# Minibinder variants against an archaeal TrmB protein

The binder covered a mostly helical surface of its target, where aromatic and leucine side chains lie among charged ones. The target was the transcription regulator TrmB N-terminal domain-containing protein from a Thermoprotei archaeon, possibly just one domain of it. All structures and binding outcomes here were computed, not measured.

Target sequence: MMSNQATEHKYINRWLKKREFLSYYLIYKVYGSRNFNIGEASDLLIQKFCCSRKVAYNIIKRLYKTGLLIKVDKAIYKCRDLHDALDSYLSTYILKRCRQRERESA

Starting binder, 82 residues: DEEDIEEIKEAAAEAMRQMMRELEEFIREMRRAMERGRGSEAFEAFDEDFMRSMREDFREFLRRYLRRLDELERRRRRRRGQ

Folding the sequences together gives this model.
Amino acid sequence: MMSNQATEHKYINRWLKKREFLSYYLIYKVYGSRNFNIGEASDLLIQKFCCSRKVAYNIIKRLYKTGLLIKVDKAIYKCRDLHDALDSYLSTYILKRCRQRERESA
Amino acid sequence: DEEDIEEIKEAAAEAMRQMMRELEEFIREMRRAMERGRGSEAFEAFDEDFMRSMREDFREFLRRYLRRLDELERRRRRRRGQ
Repeated sequence: MMSNQATEHKYINRWLKKREFLSYYLIYKVYGSRNFNIGEASDLLIQKFCCSRKVAYNIIKRLYKTGLLIKVDKAIYKCRDLHDALDSYLSTYILKRCRQRERESA
Repeated sequence: DEEDIEEIKEAAAEAMRQMMRELEEFIREMRRAMERGRGSEAFEAFDEDFMRSMREDFREFLRRYLRRLDELERRRRRRRGQ
């Protein structure tokens, strides 16, 4: 009962990670290192992704939960540095590749 | 050691190219979905300037990352006297 749902959630989460990164990158290109409130970022996402305010708000909360946005005060965020975010992606990718090679060599 | 660093450099370049391809494919998928229902607002968000800027940012990151690996390799050679 639970195994197929877990697999389906991982697949959906992969697709959501692409949307999350594009949302983060869009916000990053507008604000850079500047602080912004959740309303400003929501308005940007609504305009550029043609999504509801509820969806925009949920995207921003997920970006905070995954570390691409940093909370600096009540309802105030800033973007994680782009190179730090990309470095994290590379580290994960390279680790997976090393683990796969170890299994194949064993 | 030097072989390991070269493998990491190749993996990093491959990873950045693949991430860029996946993001471009996803943008194309979003455009198709929006054209069926909403029209051209996705074009505004993901025009050619947006995509070019993202490719440039990824290229700049990769260049700096590879430089850091080259500096690590040089420090390893100095320690070994090679």

The binder met the target with two helices and the loop between them. Each variant was compared with the reference, meaning the best design so far, and changes were carried forward only where stated.

## Ala15Arg and Met54Leu

With Ala15Arg and Met54Leu, predicted affinity was higher, and this variant became the reference. In the first helix, Ala15 had touched only target Tyr93. Arginine also lay against target Tyr89 and Leu90 and hydrogen-bonded to Tyr89, plausibly because its long stem and polar tip suit a tyrosine patch. In the second helix, Leu54 retained methionine's packing and backbone hydrogen bond with target Tyr25 but gave up target Leu22. Neither change was tested alone.

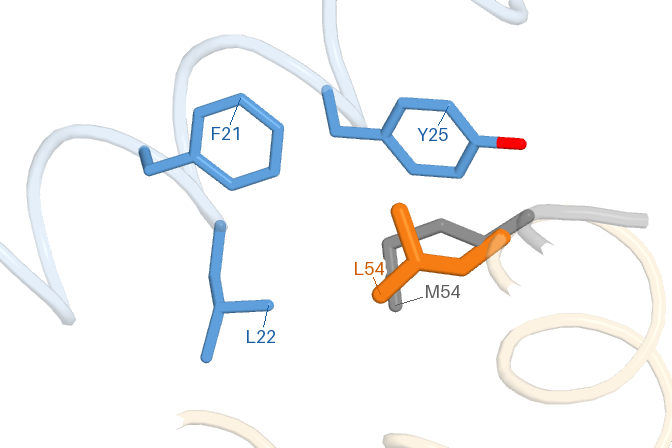
Met54Leu beside target Phe21, Leu22 and Tyr25, with the old side chain gray, the new one orange and target residues blue. Dashes in these pictures mark polar contacts in a single prediction; the discussion ignores those that don't recur across predictions.

## Arg15Val and Asp57Glu

Arg15Val and Asp57Glu gave lower predicted affinity. Valine reached only target Leu90, leaving both tyrosines. In the second helix, the longer Glu57 still rested on target Tyr25 and Leu82, but hydrogen-bonded to target His83 instead of Tyr25. Either loss of tyrosine contact could have mattered.

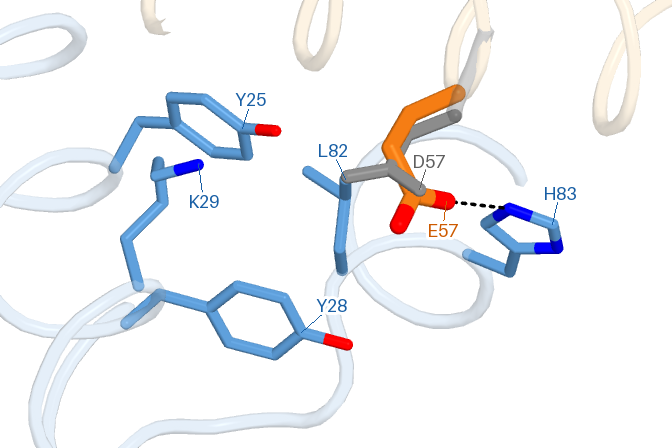
Asp57Glu with target Tyr25, Leu82 and His83.

## Ala12Met and Phe61Tyr

For Ala12Met with Phe61Tyr, predicted affinity was lower. Met12, like alanine, touched target Leu90. Tyr61 kept the second helix's contacts with target His83, Leu86, Asp87 and Leu90 and added a hydrogen bond to Asp87. A few contacts elsewhere disappeared, including binder Met16 with target Leu86, so the extra bulk may have crowded this area.

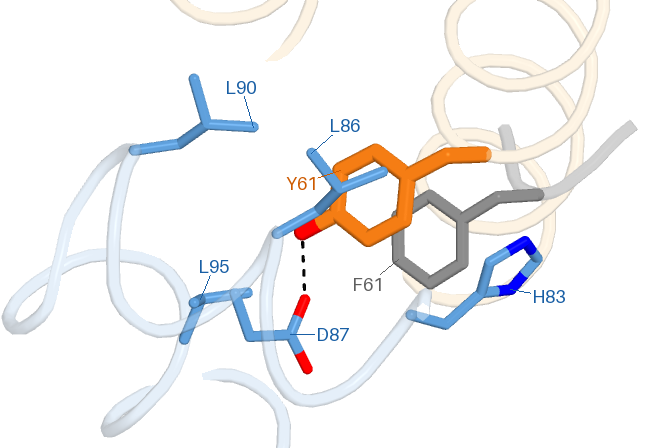
Phe61Tyr with target His83, Leu86, Asp87 and Leu90.

## Ile8Val and Glu44Leu

Ile8Val and Glu44Leu left predicted affinity about the same. The smaller valine still reached target Ile94 from the first helix, and loop position 44 had no lasting target contact with either side chain.

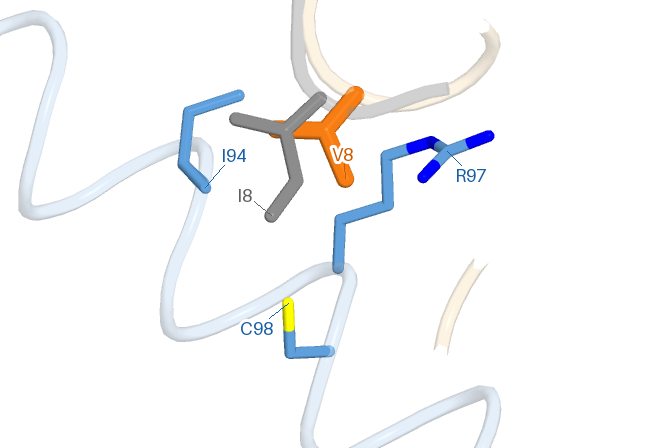
Ile8Val near target Ile94, Arg97 and Cys98.

## Glu22Arg and Ala45Gly

After Glu22Arg and Ala45Gly, predicted affinity hardly moved. Before and after, position 22 only grazed target Lys18 and loop position 45 only grazed target Lys48. Such marginal contact may explain why reversing a charge near a lysine was tolerated.

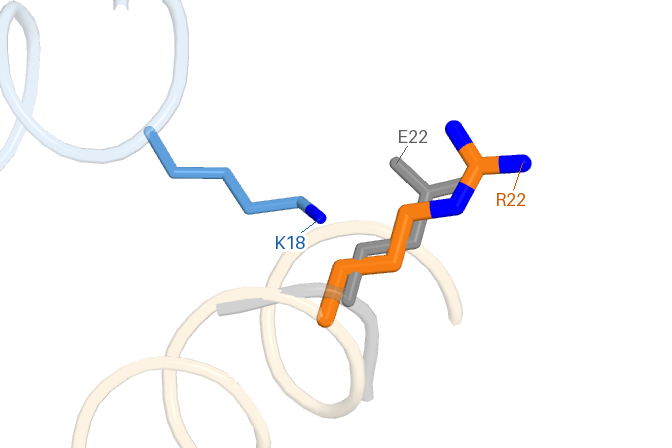
Glu22Arg beside target Lys18.

## Phe58Leu and Tyr65Trp

Phe58Leu with Tyr65Trp made no clear difference to predicted affinity. In the second helix, Leu58 held on to target Leu86 but lost target Phe21. Trp65 kept tyrosine's contact with target Leu90, extended to Ile94 and hydrogen-bonded to Asp87. Gains and losses may have balanced.

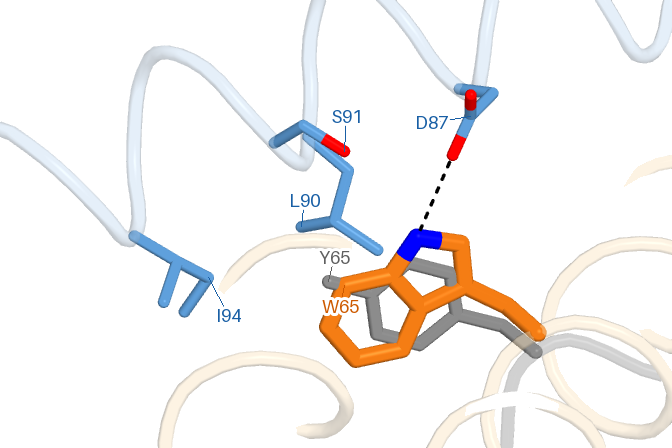
Tyr65Trp with target Asp87, Leu90, Ser91 and Ile94.

## Arg15His and Phe26Thr

With Arg15His and Phe26Thr, predicted affinity held steady. Histidine lost target Tyr89 but, unlike valine, still covered Tyr93 as well as Leu90, suggesting that the arginine's hydrogen bond was dispensable. Further along the first helix, Thr26 kept target Lys18 and Leu22 and exchanged Arg19 for Trp15. Binder Glu22 also gained a salt bridge to target Lys18.

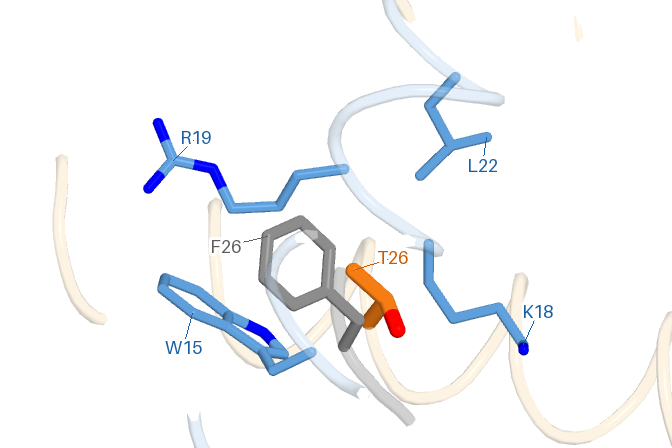
Phe26Thr with target Trp15, Lys18, Arg19 and Leu22.

## Phe26Tyr and Phe58Ile

Phe26Tyr and Phe58Ile produced a similar predicted affinity to the reference. Tyr26 added target Trp15 to the phenylalanine's contacts. Ile58 no longer reliably reached target Phe21 or Leu86, although binder Met19 took up contact with Leu86. The ring at 58 appeared replaceable in this setting.

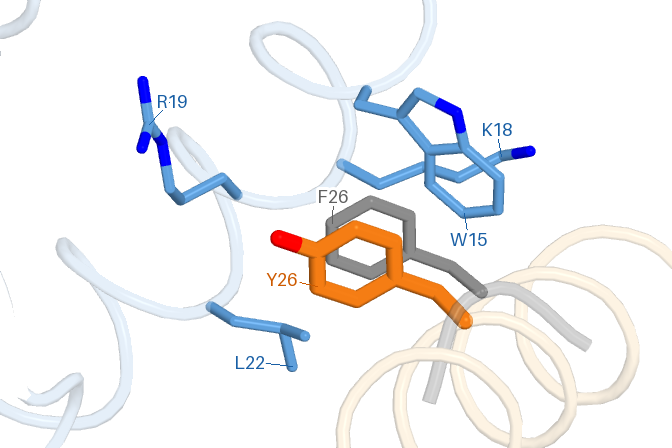
Phe26Tyr with target Trp15, Lys18, Arg19 and Leu22.

## Ala11Leu and Tyr65Phe

For Ala11Leu with Tyr65Phe, predicted affinity was essentially unchanged. Leucine lay against target Arg97, as alanine had. Phe65 spread from target Leu90 to Asp87 and Ile94, while binder Phe46 and Phe50 lost contact with target Leu26 and Leu22, respectively.

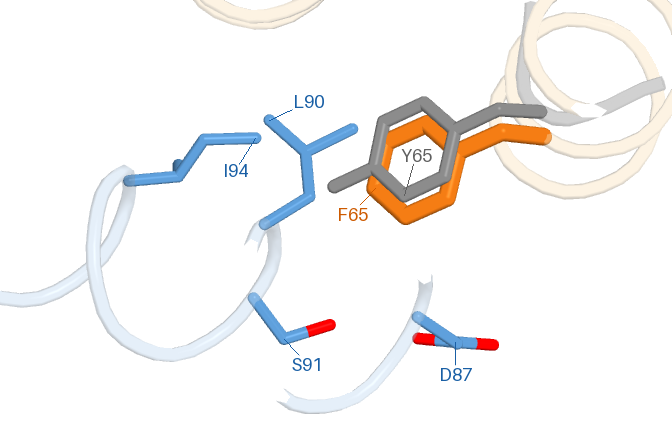
Tyr65Phe with target Asp87, Leu90 and Ile94.

## Glu29Asn and Asp57Ser

Glu29Asn and Asp57Ser had little effect on predicted affinity. Position 29 in the first helix had no stable target contact in either form. Ser57 lost target Leu82 but preserved the packing and hydrogen bond with Tyr25, so a short polar group may matter more here than a negative charge.

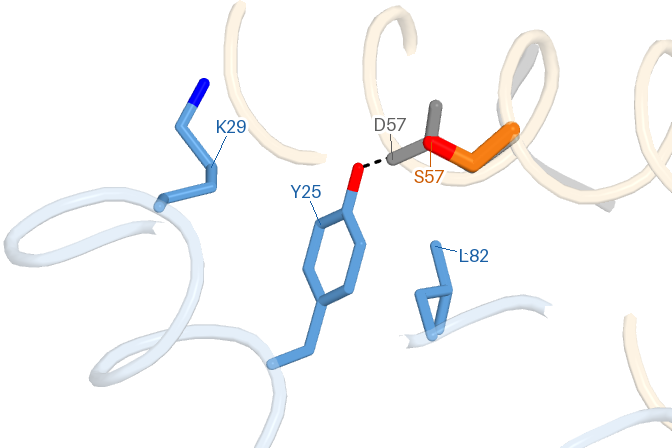
Asp57Ser with target Tyr25, Lys29 and Leu82.

## Met19Phe and Phe61Ala

Met19Phe together with Phe61Ala yielded higher predicted affinity, and both were carried into the new reference. In the first helix, Met19 had touched target Tyr89, whereas phenylalanine met both Tyr89 and Phe21, placing a ring against aromatic partners. Ala61 kept only target Leu86, giving up His83, Asp87 and Leu90. Binder Glu3 formed salt bridges with target Arg97 and Arg101, while binder Glu7 lost its bridge to Arg101.

Adding bulk on one helix while removing it from the other may have let the binder sit better, but the two contributions could not be separated.

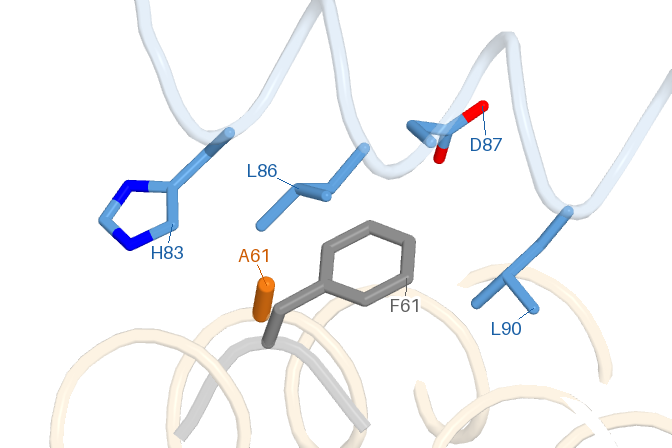
Phe61Ala with target His83, Leu86, Asp87 and Leu90.

## Glu22Ala and Tyr65Phe

With Glu22Ala and Tyr65Phe, predicted affinity stayed level. Alanine touched target Lys18 as glutamate had, again suggesting little need for an acid there. Phe65 added target Ile94 to the tyrosine's contacts with Asp87, Leu90 and Ser91.

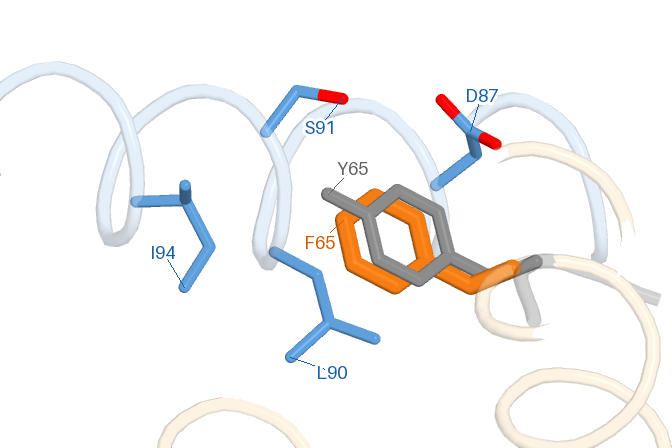
Tyr65Phe with target Asp87, Leu90, Ser91 and Ile94.

## Asp4Glu and Ile8Asn

Asp4Glu and Ile8Asn did not appreciably alter predicted affinity. Near the binder's N-terminus, Glu4 brushed target Cys98 where aspartate had made no firm contact, and the polar Asn8 still met target Ile94. Binder Glu3 lost its salt bridges, which suggests that they contributed little.

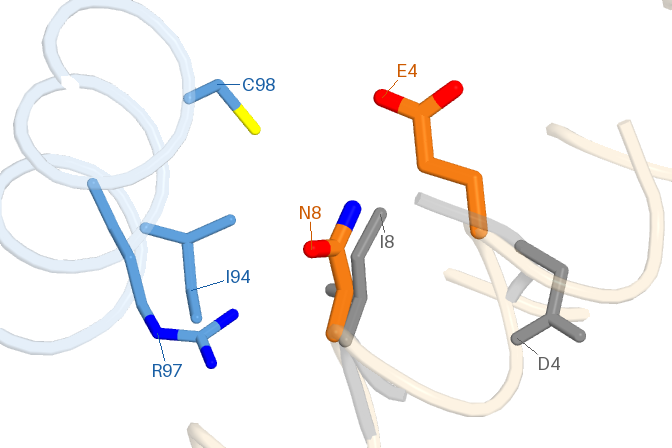
Ile8Asn and Asp4Glu near target Ile94, Arg97 and Cys98.

## Gly39Arg and Phe50Leu

After Gly39Arg and Phe50Leu, predicted affinity was comparable to the reference. Arg39 gave the loop only a glancing new contact with target Cys50. In the second helix, Leu50 stayed on target Tyr25 and traded Leu26 for Lys29, while binder Ser53 gained hydrogen bonds to target Tyr25 and Lys29. A smaller hydrophobic group seemed sufficient.

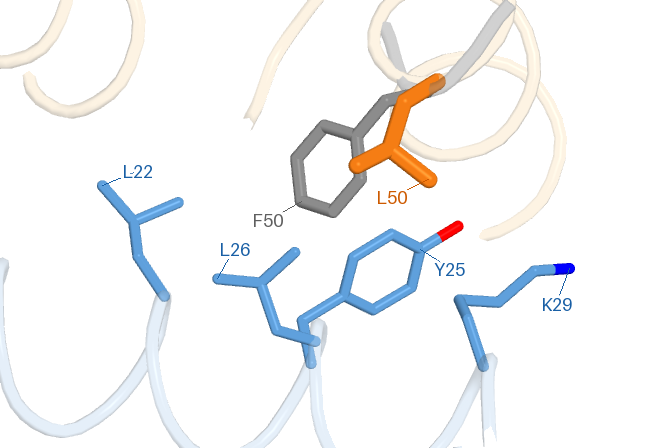
Phe50Leu with target Tyr25, Leu26 and Lys29.

## Phe43Met and Tyr65Phe

Phe43Met with Tyr65Phe left predicted affinity much as it was. The loop lost only a faint contact between Phe43 and target Lys48. Phe65 again picked up target Ile94, and the tyrosine's hydroxyl again appeared unnecessary.

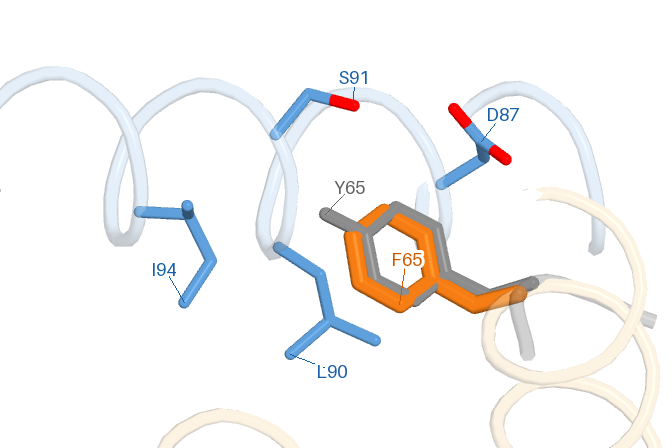
Tyr65Phe beside target Asp87, Leu90, Ser91 and Ile94.

## Arg15Gly and Phe19Leu

With Arg15Gly and Phe19Leu, predicted affinity was lower. Glycine made a backbone hydrogen bond to target Tyr89 but had no side chain to cover Tyr89, Leu90 or Tyr93, and it also tends to destabilize helices. Leu19 kept target Tyr89 but lost Phe21. Binder Glu14 gained contacts with target Tyr93 and Arg97, which apparently did not make up for the thinner packing.

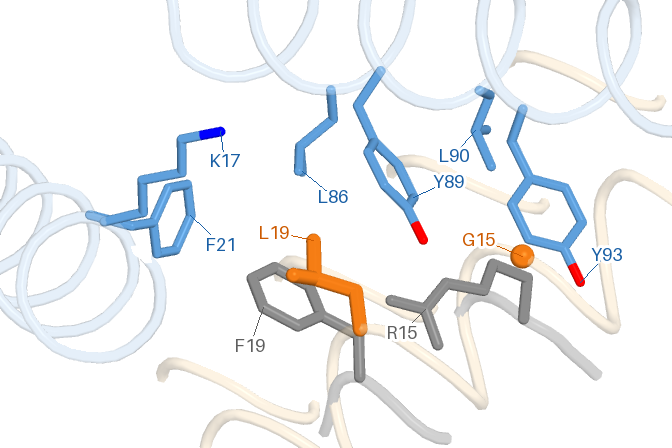
Arg15Gly and Phe19Leu with target Phe21, Tyr89, Leu90 and Tyr93.

## Glu3Leu and Asp57Trp

Glu3Leu and Asp57Trp resulted in much lower predicted affinity. Leu3 exchanged the salt bridges to target Arg97 and Arg101 for contact with Cys98. Trp57 added target Phe21 and Tyr24 but lost the hydrogen bond to Tyr25, and binder Phe19 and Phe58 came away from target Tyr89 and Leu86, respectively. Since the Glu3 bridges had been lost before without penalty, disruption by the bulky tryptophan is the likelier explanation, though it was not isolated.

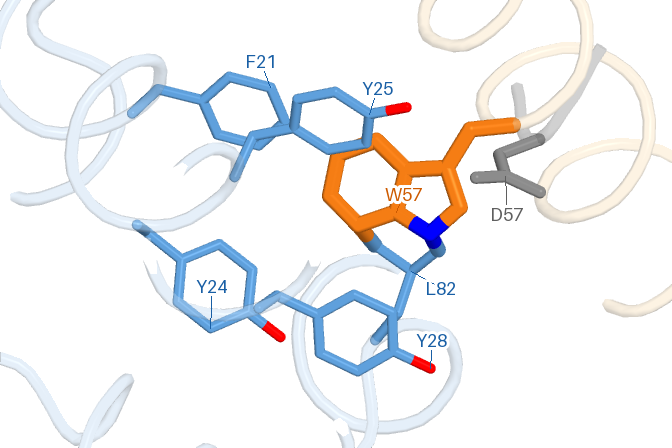
Asp57Trp with target Phe21, Tyr24, Tyr25 and Leu82.

## Phe26Ser and Phe50Leu

For Phe26Ser with Phe50Leu, predicted affinity remained about the same. Serine kept only target Lys18, losing Trp15, Arg19 and Leu22, and Leu50 again swapped target Leu26 for Lys29. Despite its broad contact, the ring at 26 seemed to add little.

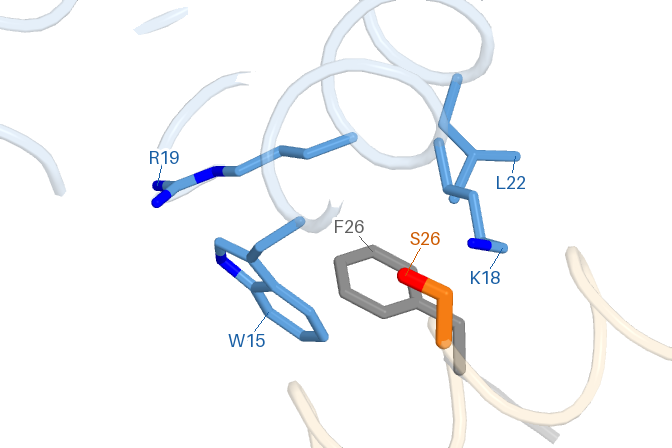
Phe26Ser with target Trp15, Lys18, Arg19 and Leu22.

## Phe50Trp and Tyr65Ile

With Phe50Trp and Tyr65Ile, predicted affinity was far lower. Trp50 met target Tyr25 and Leu26 just as phenylalanine had, and Ile65 kept target Asp87 and Leu90 while losing Ser91. Binder Glu7 replaced Glu3 at target Arg101. These modest shifts do not explain so large a drop, though excess bulk at 50 or the missing ring at 65 could have contributed.

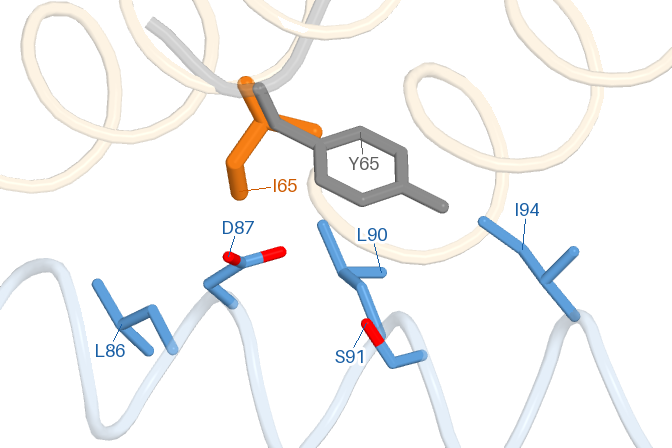
Tyr65Ile with target Asp87, Leu90 and Ser91.

## The final design

The best design combined Ala15Arg, Met19Phe, Met54Leu and Phe61Ala. Its predicted affinity was higher than that of the starting binder, and its interface was modelled with confidence.

Final sequence: DEEDIEEIKEAAAERMRQFMRELEEFIREMRRAMERGRGSEAFEAFDEDFMRSLREDFREALRRYLRRLDELERRRRRRRGQ

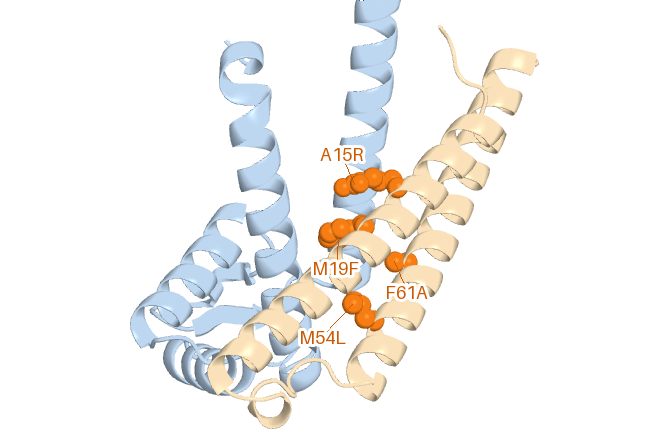
The whole final complex, with the target pale blue, the binder pale orange and side chains that differ from the start as orange spheres.

## What the target wants from a binder

The predictions favored covering the target's aromatic residues without overfilling the space between the chains. On the first helix, that meant arginine or histidine at 15, reaching target Leu90 and Tyr93, and phenylalanine at 19, against target Phe21 and Tyr89, paired with alanine at 61 on the second helix. Around target Tyr25, they favored phenylalanine or leucine at 50, leucine at 54 and a short hydrogen-bonding residue, aspartate or serine, at 57. Each aromatic side chain tried at 65, over target Leu90, was tolerated. Binder Leu23, Ile27 and Phe46 covered target Leu22 but were never varied.

Positions 8, 22 and 26 accepted varied chemistry, and the N-terminal salt bridges appeared optional. The predictions disfavored variants with valine or glycine at 15, glutamate or tryptophan at 57, Ala12Met with Phe61Tyr, and Phe50Trp with Tyr65Ile. Because changes were always tested in pairs, these preferences for individual positions remain inferences.